How can a small protein grip a surface where greasy and polar groups lie side by side? The target, a ferric uptake regulation protein from Bacteroidota, offers Leu61, Ala62 and Tyr65 on a helix, flanked by polar Ser60, Ser66 and Asn69, with Arg79, Ile87 and Tyr89 on nearby strands. A binder has to cover the hydrocarbon while leaving the polar groups with partners.

Target sequence: MKNVNEEKSGAVEKFKEFLRQKKMRQTSERVLIVEKIYSMNTFFSAQALHEDINKDIHVSLATIYSTLNLLLECNLIIRHNFNSQNILYEKFPSGANSYYRICIKCNKVKAFTDKKLKKSIDLRNSTAFSIGNHTLYLYGICKKCKEKMAKAKC

Starting design, a 92-residue minibinder: LRRRIRREVRRELERVARAQRRGDRSITITVRGPEELNDPNIRYDVGMQVFEAIGEISRELGLDAERVQDQYARQVPPERPQFPFTLRVDLQ

Structure prediction before any mutation:
Amino acid sequence: MKNVNEEKSGAVEKFKEFLRQKKMRQTSERVLIVEKIYSMNTFFSAQALHEDINKDIHVSLATIYSTLNLLLECNLIIRHNFNSQNILYEKFPSGANSYYRICIKCNKVKAFTDKKLKKSIDLRNSTAFSIGNHTLYLYGICKKCKEKMAKAKC
Amino acid sequence: LRRRIRREVRRELERVARAQRRGDRSITITVRGPEELNDPNIRYDVGMQVFEAIGEISRELGLDAERVQDQYARQVPPERPQFPFTLRVDLQ
């Protein structure tokens, strides 16, 4: 992970500028939440983030949700609903980490990159519509689960 | 749909504000809405709209907005509410 501190600092500065444009206070709580998120390399729930932040400072769950909304609005995090029951977030992926395989049997999620797919999507830009970002979810059955299903048939 | 949700939230928070003026220690409210609000494709957006409306309307009515929003978030996950839902609001 190259320059985690630079990525974190960039995210904090982007968030502070966003708050300034919305005429909102740049509270230490909001900044700490962004810093925490950008120190993580995992998916997280709002509850898990709340619990983790509260190891260091007291932050209400309301503040967590309001800050997550602001971070979604300024594209500093992405929201996932991989299996419809659990909403998960992650820091906004740099580069091509917007593609995900989800196994419908075990619910494991694997991020992947695909240069040909990214290029094909980029070709959909036009003077009428510029693509800012994209996310792709592929639902299927992983190798391990396919092997379990084949074994159970026998 | 936003206007309808906001109107229902306001109606229930006005009951909370009246309970606060009476000096009640708590009140339980029920936020109603049509079944369409439970659609998995829109539940997140609906839940977050309710969360924001609770804050905005609570401030208008002289309630502690963050406290009411926090009680909402603890009792009804804003990411996936199920309508109708109940909410106990502690006023002390």

The binder meets this site with Tyr44, Met48, Phe51 and Glu52 from its second helix, Glu66, Asp70 and Ala73 from its third, and Pro78, Glu79 and Arg80 from a loop. All structures and binding outcomes here are computational estimates, and none has been measured. Every replacement is made in the binder, and each candidate is built from and compared with the best design so far.

What does Glu79Asn + Arg80Ala do to the starting design?

Result: Predicted affinity is lower. The binder's Glu79 hydrogen-bonds to the target's Tyr65 and Tyr89 and lies against Ile87, whereas the shorter, neutral Asn keeps only a contact with Tyr65. Ala80 also gives up Arg's hydrogen bond to the backbone of the target's Gln85. Either loss could matter.

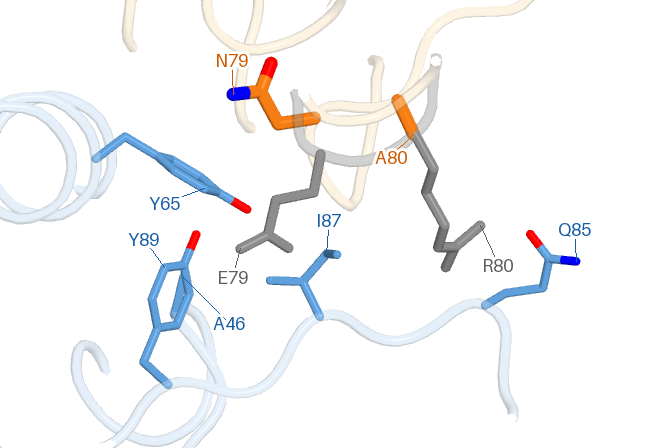
Glu79Asn + Arg80Ala near the target's Tyr65, Gln85, Ile87 and Tyr89, with old side chains gray, new ones orange and target residues blue. Throughout, dashed lines are the polar contacts of just the one model drawn; a bond that most other predictions lack is treated as absent in the text.

How does Asp70Phe + Ala73Gly fare in the third helix?

Result: Computed binding goes down sharply, and the binder cannot be placed reliably. Asp70 hydrogen-bonds to the backbone of the target's Leu61 and Ala62, which a Phe side chain cannot do. Gly removes the methyl group that meets the target's Leu61 and Tyr65, and may also loosen the helix.

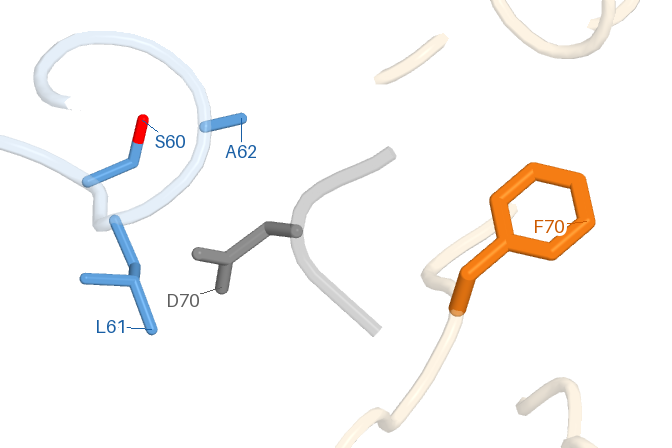
Asp70Phe, laid onto the earlier pose, with the target's Ser60, Leu61 and Ala62.

What comes of Tyr44Glu + Glu66Gln + Glu79Ile?

Result: The candidate is a far poorer predicted binder, with an uncertain position on the target. The replacements remove the ring resting on the target's Arg79 and Ile87, neutralize the partner of its Ser60 and Thr63, and leave nothing at binder position 79 to hydrogen-bond with its tyrosines. Their effects cannot be separated.

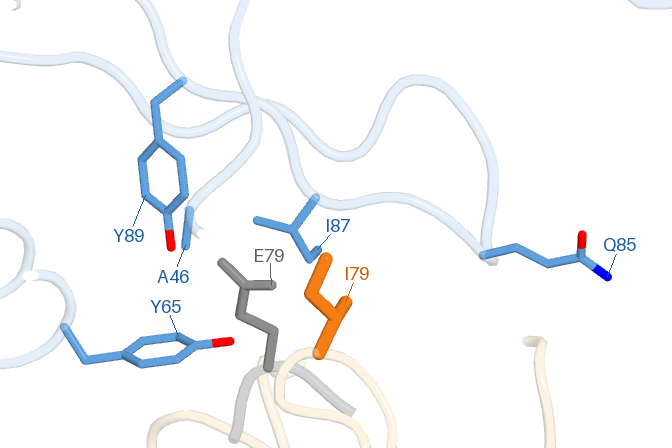
Glu79Ile beside the target's Tyr65, Ile87 and Tyr89.

What happens with Tyr44Val + Asp70Trp?

Result: Predicted affinity is lower, and the binder sits differently. Val44 loses Tyr's hold on the target's Arg79 and Ile87. Trp70 spreads over the target's Ala46, Gln47, His50, Leu61 and Ile64, but lacks Asp's backbone hydrogen bonds. The broad new contact apparently does not repay what is lost.

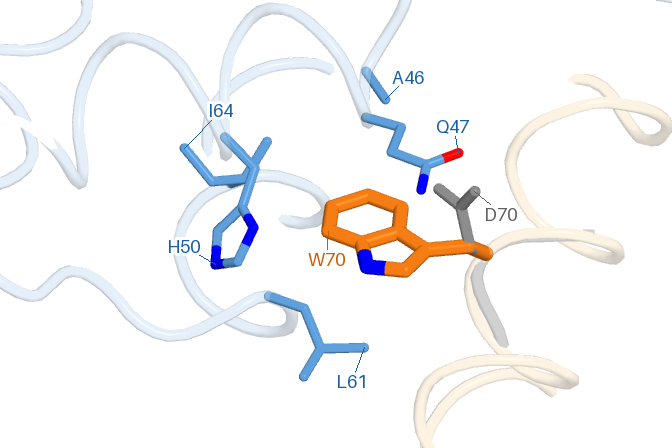
Asp70Trp, with the old binder laid onto the new pose, among the target's Ala46, Gln47, His50, Leu61 and Ile64.

And Gly33Leu + Ala73Ile?

Result: Computed binding goes up, making this the best design so far. Ile73 meets the target's Leu61 and Tyr65 as Ala did, and its larger hydrocarbon side chain plausibly covers them better. Leu33 lies in a loop off the interface, though a contribution cannot be excluded. Meanwhile the binder's Asp45 gains a salt bridge to the target's Arg79, and the binder's Glu79 loses hold of the target's Tyr89.

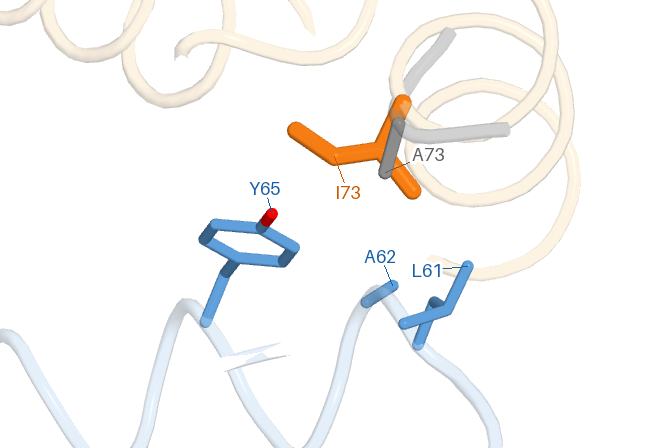
Ala73Ile with the target's Leu61, Ala62 and Tyr65.

With those two carried forward, what does Ile42Val + Gly47Ser do?

Result: Predicted affinity is essentially unchanged, and neither replacement is kept. Position 42, in a loop, and position 47, in the second helix, make no lasting contact with the target before or after.

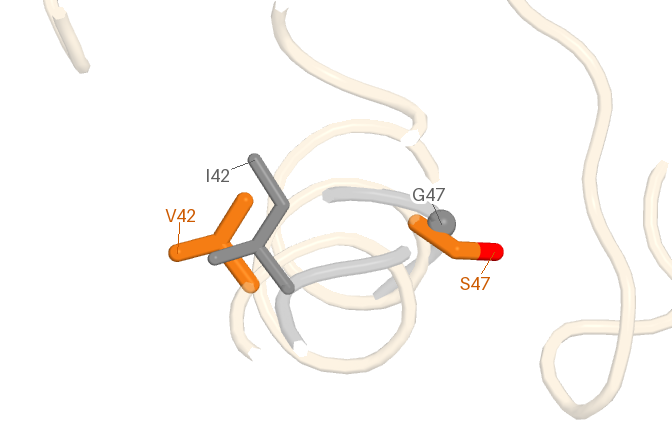
Ile42Val + Gly47Ser, with no target residue near enough to draw.

How does Arg3Glu + Glu35Gln + Gln69Met compare?

Result: Computed binding stays about level, so these are also set aside. The charge changes at positions 3 and 35 are away from the target, and Met69 only grazes the target's Ala62, as Gln did.

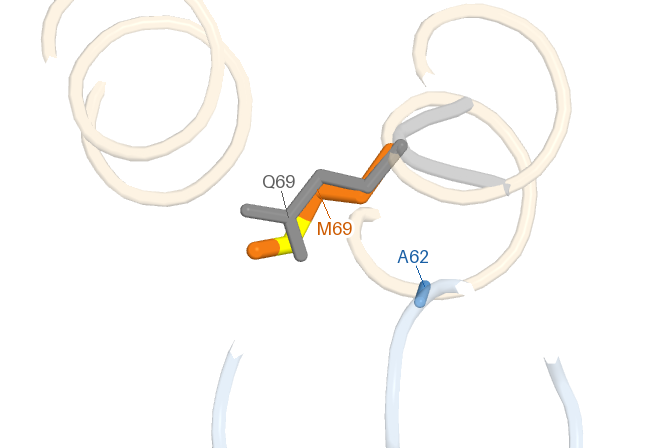
Gln69Met next to the target's Ala62.

What is the effect of Asp45Ser + Glu52Lys + Glu79Pro?

Result: Predicted affinity is much lower, and no dependable binding arrangement emerges. The binder loses the acidic groups that pair with the target's Arg79 (from Asp45), Asn69 (from Glu52), and Gln47 and Tyr65 (from Glu79). Proline also constrains the loop, so several causes are possible.

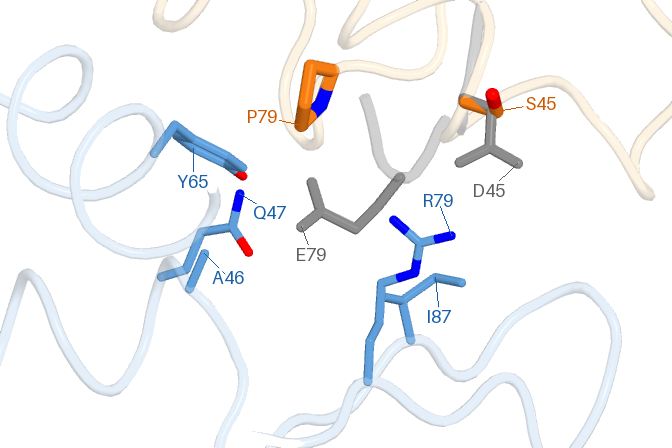
Glu79Pro + Asp45Ser, laid onto the earlier pose, with the target's Gln47, Tyr65, Arg79 and Ile87.

What follows from Gly55Lys + Asp70Glu + Pro81Phe?

Result: This is a better predicted binder and becomes the best design so far. Glu70 keeps the hydrogen bonds to the backbone of the target's Leu61 and Ala62, and its longer chain lies along Ser60 and Leu61. The binder's Ile73 now reaches the target's Ala62 and its Glu79 regains the bond to Tyr89, while its Glu52 and Glu66 lose bonds to the target's Asn69 and Ser60. Lys55 and Phe81 stay off the target but could help indirectly, so Glu70 cannot take sole credit.

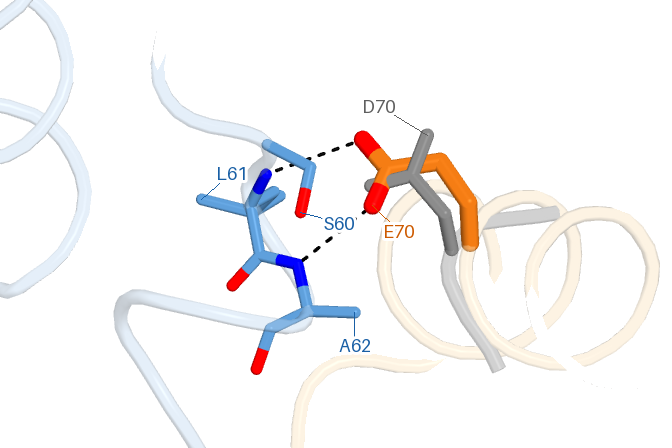
Asp70Glu against the target's Ser60, Leu61 and Ala62.

Building on that design, what about Glu70Leu + Ile73Pro?

Result: Computed binding goes down steeply, leaving the binder's placement in doubt. Leu cannot accept hydrogen bonds from the target's backbone. Pro replaces the side chain covering the target's Leu61, Ala62 and Tyr65, and probably distorts the third helix.

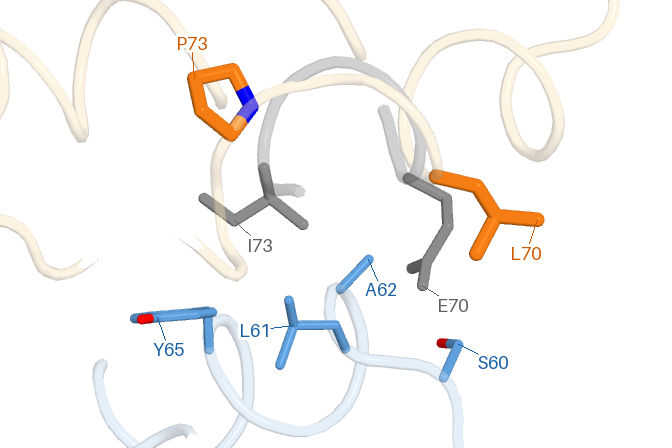
Glu70Leu + Ile73Pro, laid onto the earlier pose, with the target's Ser60, Leu61, Ala62 and Tyr65.

Where does Glu35Gln + Gly47Ser + Glu70Asp lead?

Result: Predicted affinity hardly moves, and the best design so far stands. Asp70 retains the backbone hydrogen bonds, trading contact with the target's Ser60 and Leu61 for contact with Ala62. Gln35 and Ser47 remain off the interface. In this setting either acid seems to serve.

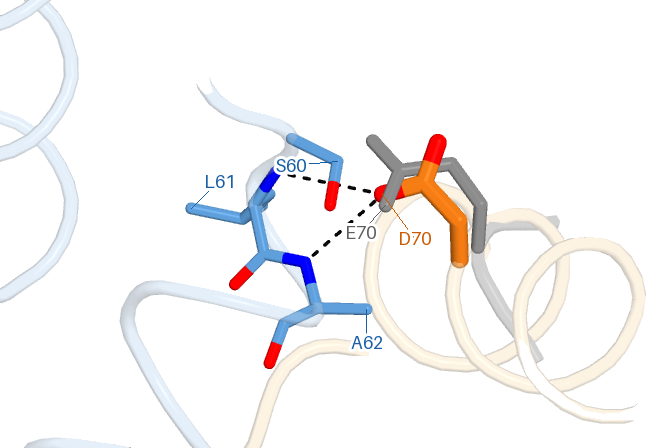
Glu70Asp with the target's Ser60, Leu61 and Ala62.

How does Arg74Gln + Pro77Phe turn out?

Result: It is a much poorer predicted binder. Phe77 settles against the target's Tyr65, which Pro only brushed, but Gln74 loses Arg's light contact with the target's His50 and Leu61. The binder's Glu70 also slips off the target's Ser60 and Leu61, and its Met48 off Asn69. With other contacts gained, the size of the drop is not well explained; the proline may help shape the loop.

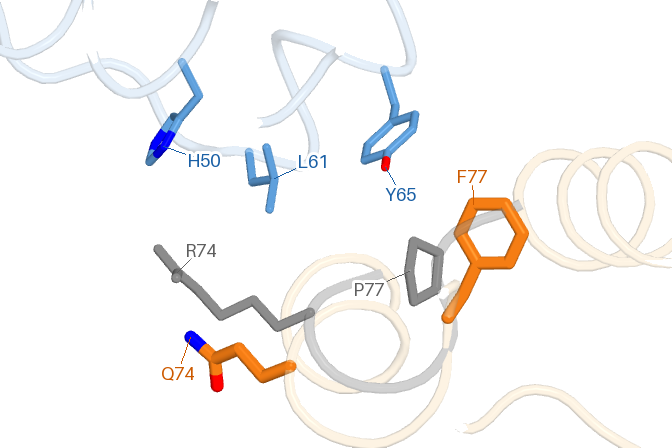
Arg74Gln + Pro77Phe near the target's His50, Leu61 and Tyr65.

What does Ala17Arg + Pro34Asp bring?

Result: Computed binding is about the same, and the pair is not adopted. Both new charges, in the first helix and a loop, lie clear of the target, although the binder's Gln69 draws closer to the target's Ala62.

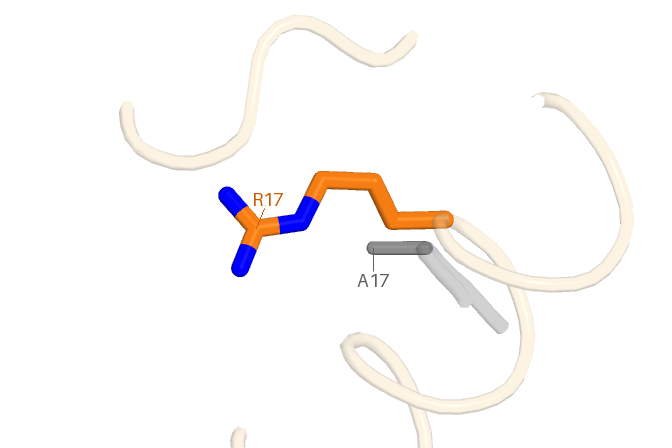
Ala17Arg, with no target residue within drawing range.

What happens with Met48Ser + Arg74Met?

Result: Predicted affinity is far lower. Met48 lies across the target's Tyr65 and Asn69, while the small Ser hydrogen-bonds to Asn69 but no longer covers the ring. Met74 keeps only a faint contact with the target's Leu61, and the binder's Glu79 loses its bond to Tyr89. Uncovering Tyr65 is a plausible cause, though losing Arg74 may count too.

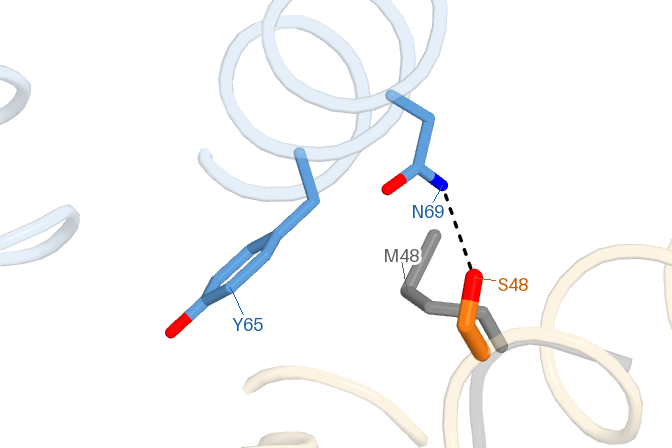
Met48Ser beside the target's Tyr65 and Asn69.

And Gly47Ser + Gln69Met + Glu70Asp?

Result: Computed binding goes down. Ser47 stays off the target, Met69 skims its Ala62, and Asp70 holds the backbone bonds without lying along Ser60 and Leu61. The binder's Met48 leaves the target's Asn69, and its Glu79 trades the bond to Tyr89 for one to Gln47. Each replacement appeared earlier in a candidate with little change, so the combination may be responsible.

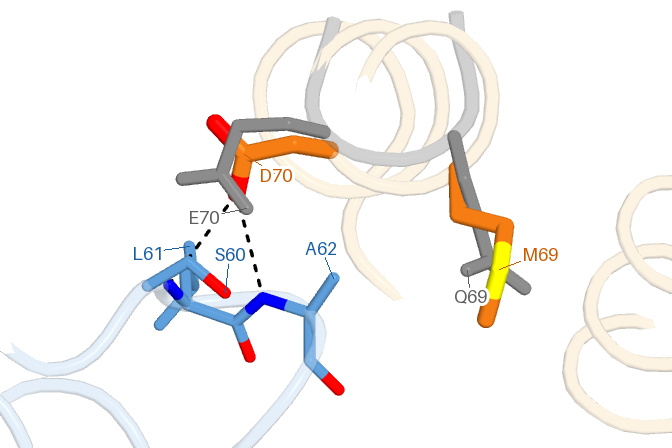
Gln69Met + Glu70Asp with the target's Ser60, Leu61 and Ala62.

What comes of Ala17Arg + Glu70Asp + Asp90Pro?

Result: This candidate is a far poorer predicted binder. Asp70 again keeps the backbone bonds, while the binder's Met48, Ile73 and Glu79 lose their links to the target's Asn69, Ala62 and Tyr89, respectively. Positions 17 and 90 do not contact the target. Since the other two replacements were tolerated before, suspicion falls on Pro90, which could disrupt the binder's second strand.

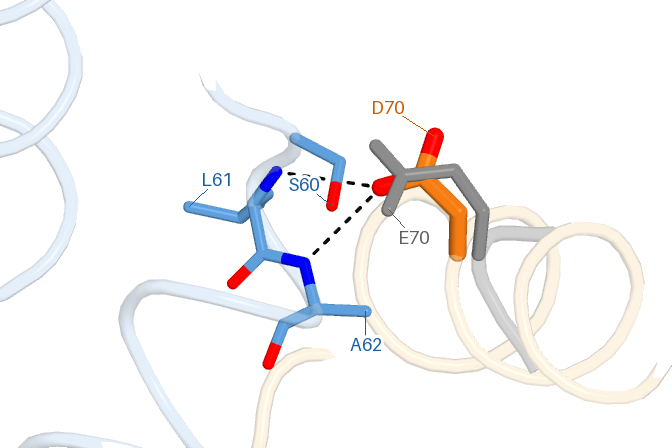
Glu70Asp alongside the target's Ser60, Leu61 and Ala62.

How does Asp45Gln + Phe51Leu + Glu70Tyr fare?

Result: Predicted affinity is much lower, with no trustworthy model of the complex. Gln45 removes a charge close to the target's Arg79, Leu51 replaces the ring against its Ala62 and Ser66, and Tyr70 replaces the acid bound to its backbone. That last loss fits the earlier pattern but is not isolated here.

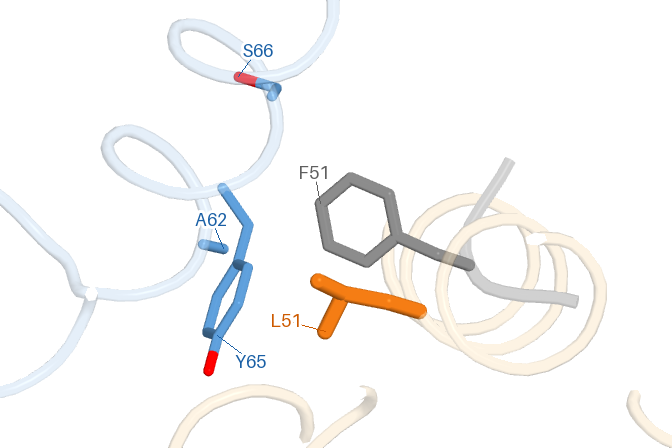
Phe51Leu near the target's Ala62, Tyr65 and Ser66.

The best design overall carries Gly33Leu + Gly55Lys + Asp70Glu + Ala73Ile + Pro81Phe. It is a far better predicted binder than the starting design, and its interface is modelled with confidence.

Final design: LRRRIRREVRRELERVARAQRRGDRSITITVRLPEELNDPNIRYDVGMQVFEAIKEISRELGLDAERVQEQYIRQVPPERFQFPFTLRVDLQ

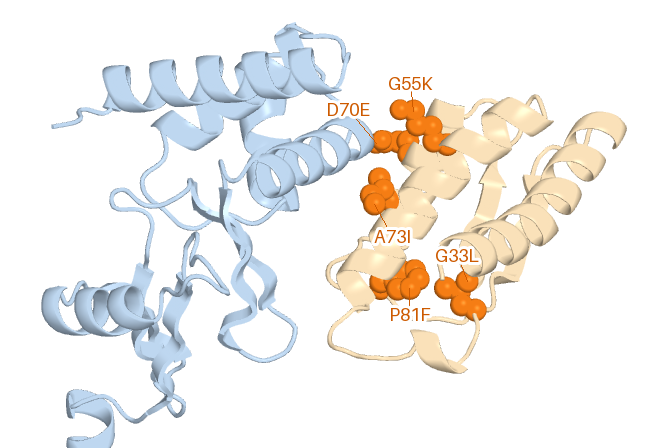
The whole final complex, with the target pale blue, the binder pale orange and side chains that differ from the start as orange spheres.

So what does this target want from a binder? The predictions favor an acid at binder position 70, hydrogen-bonded to the backbone of the target's Leu61 and Ala62, with Glu the safer choice and Asp sometimes its equal. They favor hydrophobic cover for the target's helix: the binder's Ile73 over Leu61, Ala62 and Tyr65, its Met48 and Pro78 on Tyr65, and its Phe51 against Ala62 and Ser66. Toward the target's strands, they favor the binder's Tyr44 resting on Arg79 and Ile87 and bonding to Tyr89, and its Glu79 bridging the hydroxyls of Tyr65 and Tyr89.

The predictions disfavor hydrophobic or aromatic residues at binder position 70, smaller side chains at 44, 48 and 51, replacing Glu79, disturbing Arg74 and Pro77, and placing proline in the third helix or second strand. Because the replacements always came in groups, these preferences are inferences from combinations.